The surface that the binder covered was a mostly greasy patch, where the exposed faces of helices met neighbouring loops. Leucine, valine and methionine side chains gave it much of its character, a tyrosine added an aromatic face, and polar and charged groups sat around them. The protein carrying this patch was a CoA-binding protein from Bacteriovoracaceae, and the sequence shown may be one domain of it. The binder was a nanobody, a single antibody domain that meets its target mainly through three loops, CDR1, CDR2 and CDR3.

Target sequence: MKVVVFGYSENPERYSNMAANLLHDYKHEVVTINPRQEEELKKINTTFHTLTLYVNPQISDKYQDLLLSSKPKRVIFNPGTENPALEKKFEAQGAEVVIGCTLVMLRTQQFD

Starting nanobody sequence: EVQLVESGGGLVQAGGSLRLSCVASGITVSSHILAWYRQPPGNERDWVATIVQSYGFYADSVKGRFTVSRDNAKNTLYLQMNSLEPEDTATYYCWDFQTDIWGQGTLVTVSS

Residues are numbered sequentially along each chain, so the nanobody's numbers may differ from those of standard antibody schemes. Structures and effects alike were computed, not measured: a structure prediction model built each complex, and each effect came from comparing how it rated the interfaces.

In the starting model, the nanobody's CDR1 residue Ile33 lay against target Tyr15. From CDR2, Thr50 touched target Val104, Val52 met Tyr15 and Cys101, and Gln53 also lay on Tyr15. Tyr55 covered target Pro79 and Glu82 while hydrogen-bonding to Glu82 and to the backbone of Gly80. Phe57 sat among target Pro79, Gly100, Cys101 and Val104. From CDR3, Trp95 rested on target Arg107, and Phe97 on Leu22, Leu103 and Arg107. The framework residue Trp47 added contacts with target Val104 and Thr108. Each variant below changed one nanobody residue of the baseline, the best design up to that point.

The first variant carried Phe97→Val in CDR3, and its predicted binding was strongly reduced. In the baseline, Phe97 spread over target Leu22, Leu103 and Arg107. The model could not place Val97 with confidence, so no replacement contacts can be described. Valine is much smaller than phenylalanine and has no aromatic ring, so it probably could not fill the same space. The baseline kept Phe97.

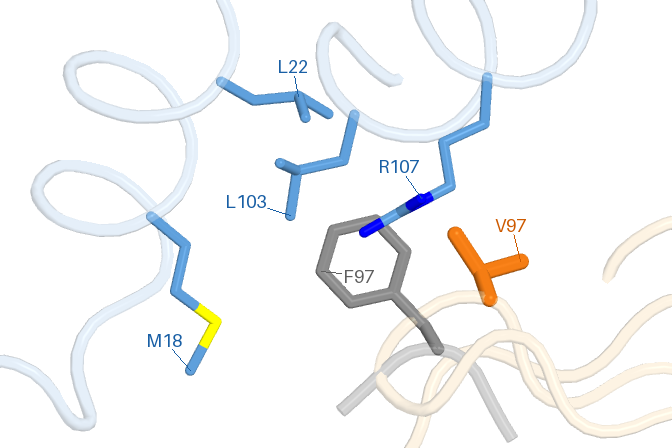
Phe97→Val in the nanobody, with the old side chain in gray, the new one in orange and target residues Met18, Leu22, Leu103 and Arg107 in blue. The close-ups each come from a single predicted structure, whose polar contacts are dashed; the text goes by what most predictions agree on, which may be fewer bonds.

Next came Gln53→Gly in CDR2, a replacement computed to be unfavorable, by a plain margin. Gln53 had rested on target Tyr15, while Gly53 only grazed it. Glycine has no side chain beyond a hydrogen, so the likely cost was the loss of that contact. Gln53 stayed in the baseline.

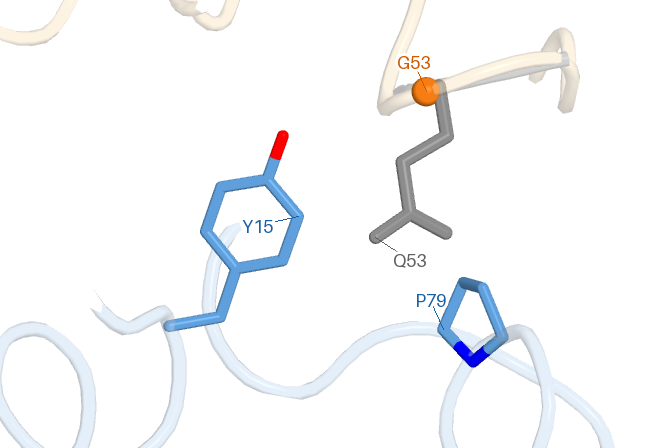
Gln53→Gly in the nanobody, shown with target residues Tyr15 and Pro79.

Position 97 was then revisited with Phe97→Leu, and computed binding went down, though not by the large margin seen with valine. Leu97 made only slight contact with target Leu103 and Arg107 and no longer met Leu22. Elsewhere, nanobody Ile33 gained a contact with target Leu103, which evidently did not make up the difference. Leucine is greasy but lacks the broad, flat ring of phenylalanine, a plausible reason for the looser fit. Phe97 was retained.

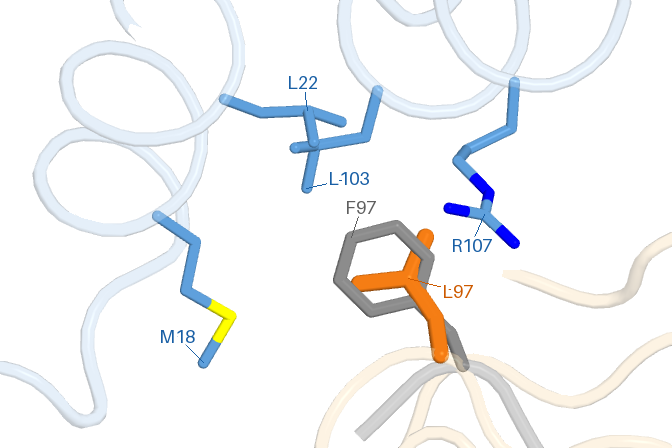
Phe97→Leu in the nanobody, shown with target residues Met18, Leu22, Leu103 and Arg107.

The neighbouring CDR3 residue was changed in the variant Gln98→Phe, which was less likely to bind, by the model. Here the contacts pointed the other way. Gln98 had hardly met target Met18, whereas Phe98 lay against both Met18 and Tyr15, and nanobody Val52 picked up a contact with target Pro79. The contacts do not explain the loss, which is itself a useful warning: more touching surface is not always a better predicted interface. Gln98 remained.

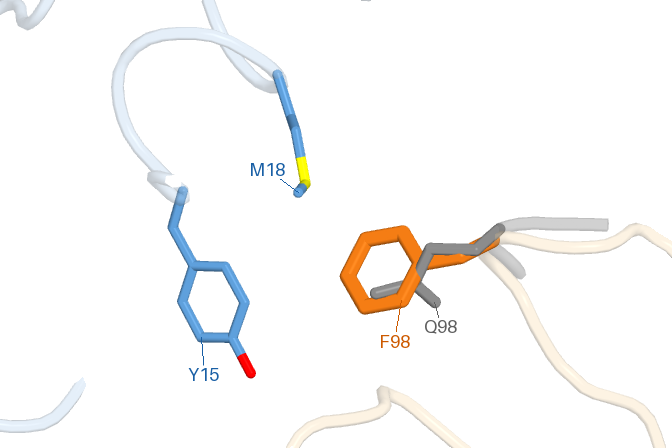
Gln98→Phe in the nanobody, shown with target residues Tyr15 and Met18.

In CDR2, Tyr55→Glu was computed to be strongly unfavorable. Tyr55 had combined contact with target Pro79 and Glu82 with hydrogen bonds to Glu82 and to the backbone of Gly80. Glu55 still touched Pro79, but both hydrogen bonds were gone, and its negative charge sat close to that of target Glu82. Repulsion between like charges probably added to the loss of those bonds. Nanobody Ile33 gained contact with target Leu103, without rescuing the variant. Tyr55 was kept.

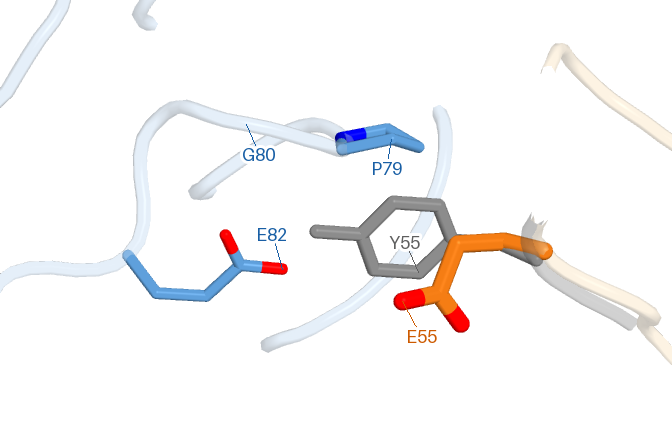
Tyr55→Glu in the nanobody, shown with target residues Pro79, Gly80 and Glu82.

For Phe57→Leu, also in CDR2, predicted binding was much reduced. Phe57 had touched target Pro79, Gly100, Cys101 and Val104, joining loop residues to a helix. Leu57 had no reliably modelled position, so its own contacts remain unknown. The greasy character was preserved but the aromatic ring was not, which suggests that the ring's size and shape mattered here. Phe57 stayed in place.

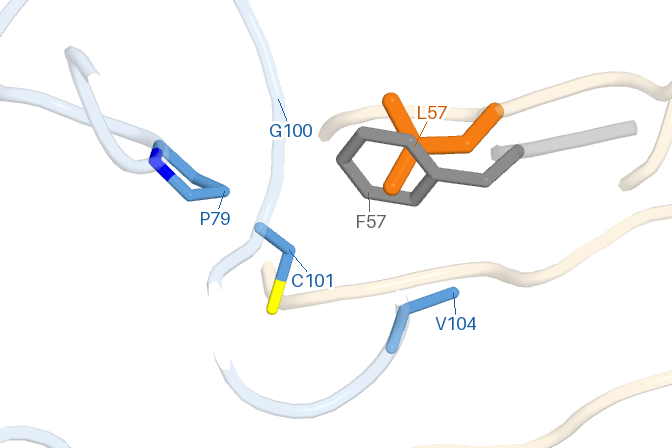
Phe57→Leu in the nanobody, shown with target residues Pro79, Gly100, Cys101 and Val104.

The variant Tyr55→Asp was far less likely to bind, by the model. Aspartate is shorter than glutamate but carries the same negative charge, and it too lay near target Glu82. Both of tyrosine's hydrogen bonds disappeared, along with its contact with Pro79. Nanobody Val52 moved into contact with Pro79 instead, but the overall prediction remained poor. Charge repulsion and the lost tyrosine contacts together offer a reasonable explanation. The baseline still carried Tyr55.

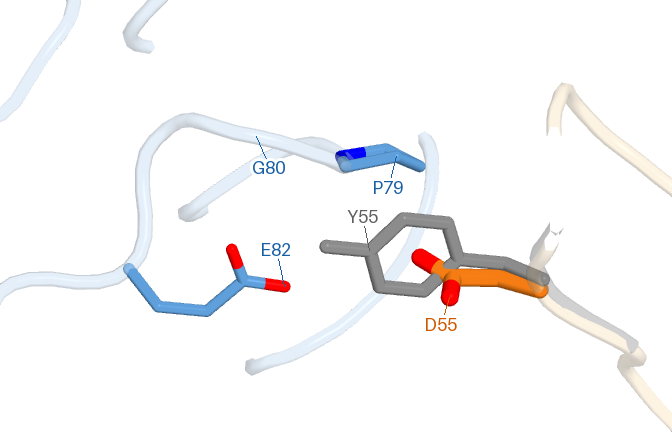
Tyr55→Asp in the nanobody, shown with target residues Pro79, Gly80 and Glu82.

A much subtler replacement at the same position, Tyr55→Phe, sent computed binding down by a large margin as well. Phenylalanine is tyrosine without its hydroxyl group. Phe55 still covered target Pro79 and Glu82, and nanobody Val52 gained contact with Pro79, but the hydrogen bonds to Glu82 and the Gly80 backbone were absent. Because the ring and its contacts were preserved, this comparison points to the hydroxyl and its hydrogen bonds as the probable source of the loss. Tyr55 was again retained.

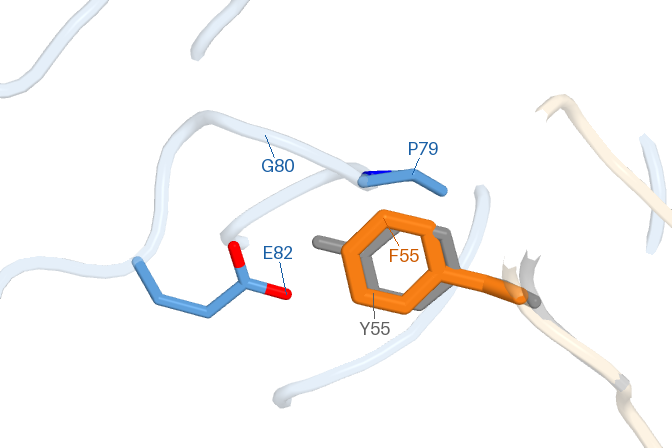
Tyr55→Phe in the nanobody, shown with target residues Pro79, Gly80 and Glu82.

In CDR1, Ile33→Met was computed to be favorable, a plain improvement. Ile33 had rested on target Tyr15. Met33 gave up that contact and lay instead against Leu103 and Val104, two greasy residues on a target helix. Methionine's longer, flexible side chain probably suited that greasy surface better. This replacement was carried forward, so the baseline now had Met33.

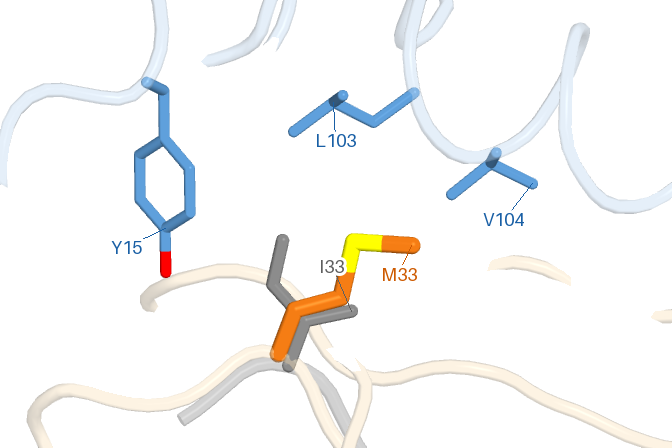
Ile33→Met in the nanobody, shown with target residues Tyr15, Leu103 and Val104.

With Met33 in place, Gln53→Met in CDR2 improved predicted binding again, by another plain step. Gln53 had touched target Tyr15, whereas Met53 contacted Pro79. Exchanging a polar side chain for a greasy one of similar length probably made a better match to proline's nonpolar ring. The baseline therefore carried both Met33 and Met53 from here on.

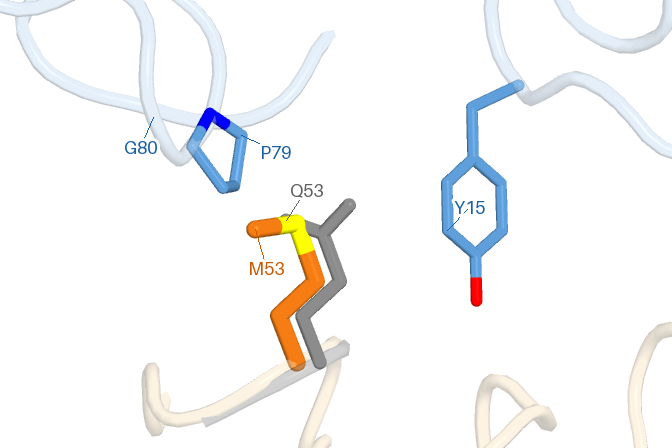
Gln53→Met in the nanobody, shown with target residues Tyr15, Pro79 and Gly80.

Against this new baseline, Phe57→Asp was computed to be highly unfavorable. Asp57 kept contact with target Val104 and gained a hydrogen bond to Gln110, but lost Pro79, Gly100 and Cys101. The surroundings changed too. Nanobody Tyr55 lost its contact with Glu82 and its hydrogen bonds to Glu82 and the Gly80 backbone, touching Gly100 and Cys101 instead, while the backbone of nanobody Ser31 formed a hydrogen bond to target Tyr15. A small, charged side chain was probably a poor substitute for a large aromatic one, and the new hydrogen bonds did not compensate. Phe57 remained.

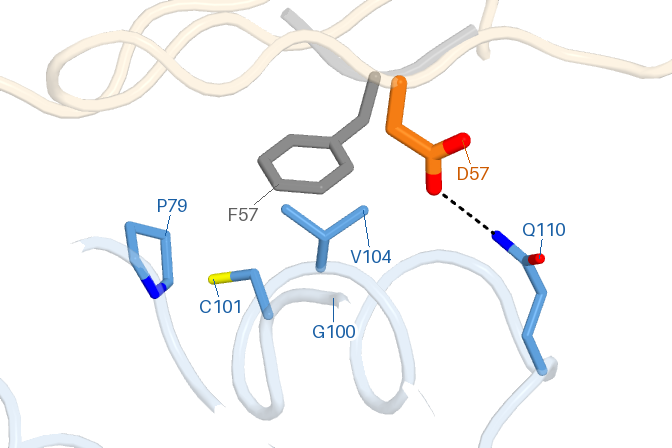
Phe57→Asp in the nanobody, shown with target residues Pro79, Gly100, Cys101, Val104 and Gln110.

The variant Met33→Glu brought a large drop in predicted binding, even though Glu33 formed a salt bridge with target Arg107. What it lost was Met33's contact with Leu103 and Val104. The likely lesson is that one favorable charge pair did not repay the cost of putting a charged group where a greasy one had fitted. Met33 stayed.

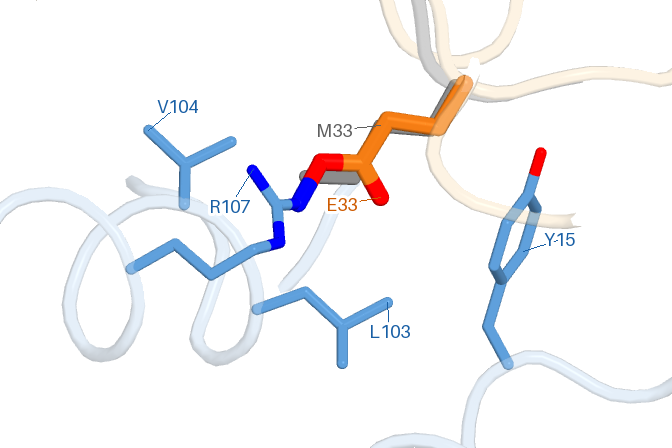
Met33→Glu in the nanobody, shown with target residues Tyr15, Leu103, Val104 and Arg107.

At position 53, Met53→Val was less likely to bind, by the model, and the difference was plain. Met53 had rested on target Pro79. Val53 did not reach it and made only faint contact with Tyr15, although nanobody Val52 took up a contact with Pro79. Both side chains are greasy, so valine's shorter reach is the probable reason. The baseline kept Met53.

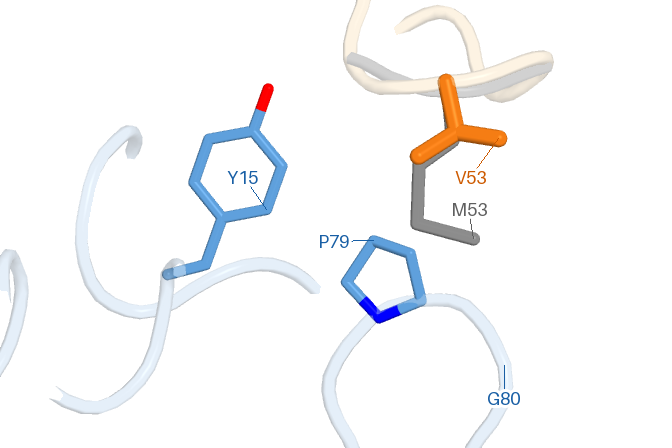
Met53→Val in the nanobody, shown with target residues Tyr15, Pro79 and Gly80.

Phe97→Leu was then tried again, now beside Met33 and Met53, and computed binding fell sharply, by more than a plain step this time. In the improved baseline, Phe97 touched target Met18 as well as Leu22, Leu103 and Arg107. Leu97 held on to Arg107 alone. The smaller, non-aromatic side chain probably left much of that greasy surface uncovered. Phe97 was retained.

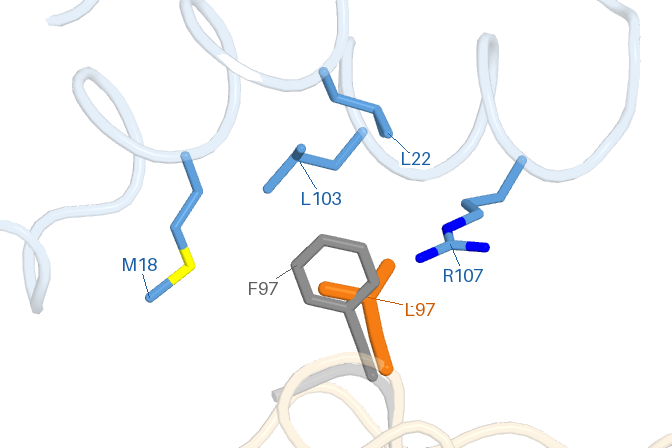
Phe97→Leu in the nanobody carrying Met33 and Met53, shown with target residues Met18, Leu22, Leu103 and Arg107.

For Tyr55→Leu, predicted binding was reduced, plainly but not drastically. Leu55 kept contact with target Pro79, while the contact with Glu82 and the hydrogen bonds to Glu82 and the Gly80 backbone were lost. Leucine cannot form side-chain hydrogen bonds, which probably accounts for at least part of the decline. Tyr55 held its place.

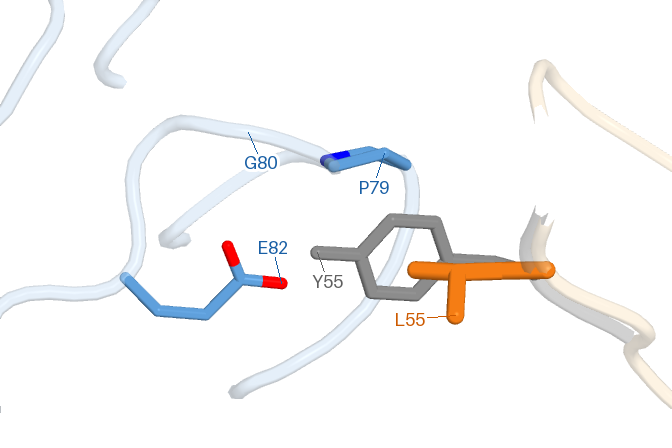
Tyr55→Leu in the nanobody, shown with target residues Pro79, Gly80 and Glu82.

Phe57→Ile was computed to be strongly unfavorable. Ile57 still met target Val104 but no longer touched Pro79, Gly100 or Cys101. Isoleucine is greasy but smaller than phenylalanine and not aromatic, so it probably could not span the same group of residues. The baseline was unchanged.

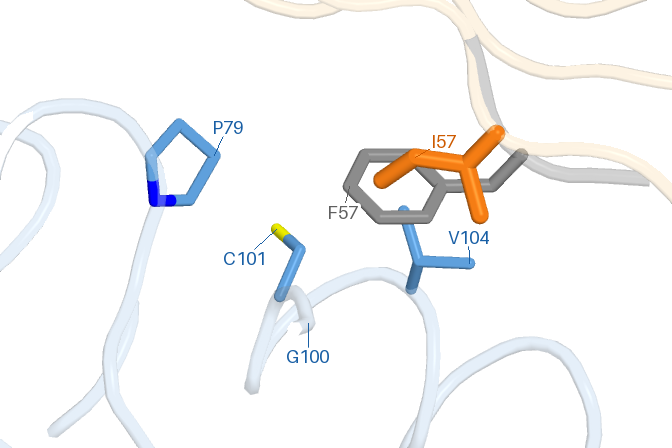
Phe57→Ile in the nanobody, shown with target residues Pro79, Gly100, Cys101 and Val104.

The best design overall was thus the starting nanobody with Ile33→Met/Gln53→Met, and its predicted binding was far better than that of the start. Each replacement had been computed to be favorable when it was added, the second with the first already present. In the resulting model, nanobody Phe97 also reached target Met18, and Gln98 rested on that same residue.

Final nanobody sequence: EVQLVESGGGLVQAGGSLRLSCVASGITVSSHMLAWYRQPPGNERDWVATIVMSYGFYADSVKGRFTVSRDNAKNTLYLQMNSLEPEDTATYYCWDFQTDIWGQGTLVTVSS

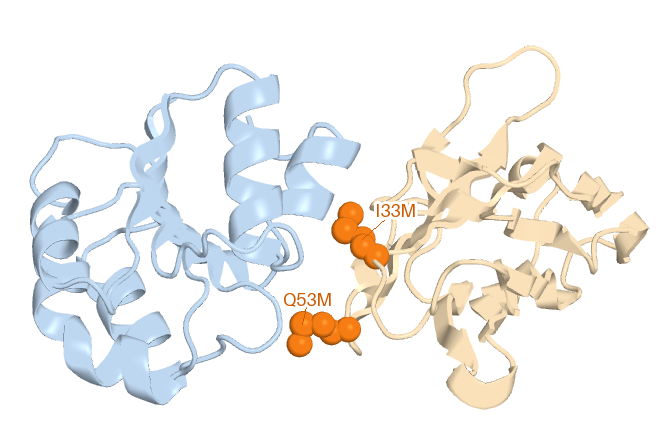
The whole final complex, with the target in pale blue, the nanobody in pale orange and the side chains that differ from the start, Met33 and Met53, as orange spheres.

Taken together, the predictions favor a binder that covers this target's greasy surface with large, well-fitted side chains and keeps its polar groups where they have partners. Positions 57 and 97 called for phenylalanine: every smaller replacement tried there lowered predicted binding, as did aspartate at 57. Position 55 favored tyrosine, which paired an aromatic ring with hydrogen bonds to Glu82 and the Gly80 backbone. Phenylalanine and leucine lost those bonds, and acidic side chains also brought a negative charge close to Glu82. Methionine was the best choice tried at position 33, against Leu103 and Val104, and at position 53, against Pro79. At 33, a salt bridge to Arg107 did not make glutamate a good substitute, and at 53, glycine and valine each fell short of the baseline they were compared with. Gln98 is best left alone on present evidence, though only phenylalanine was tried there and the reason for its poor result is unclear. What to avoid, by these predictions, is shrinking the aromatic residues, placing acids near Glu82 or in the greasy patch, and assuming that any added contact will help. Whether the final design binds in reality remains to be tested.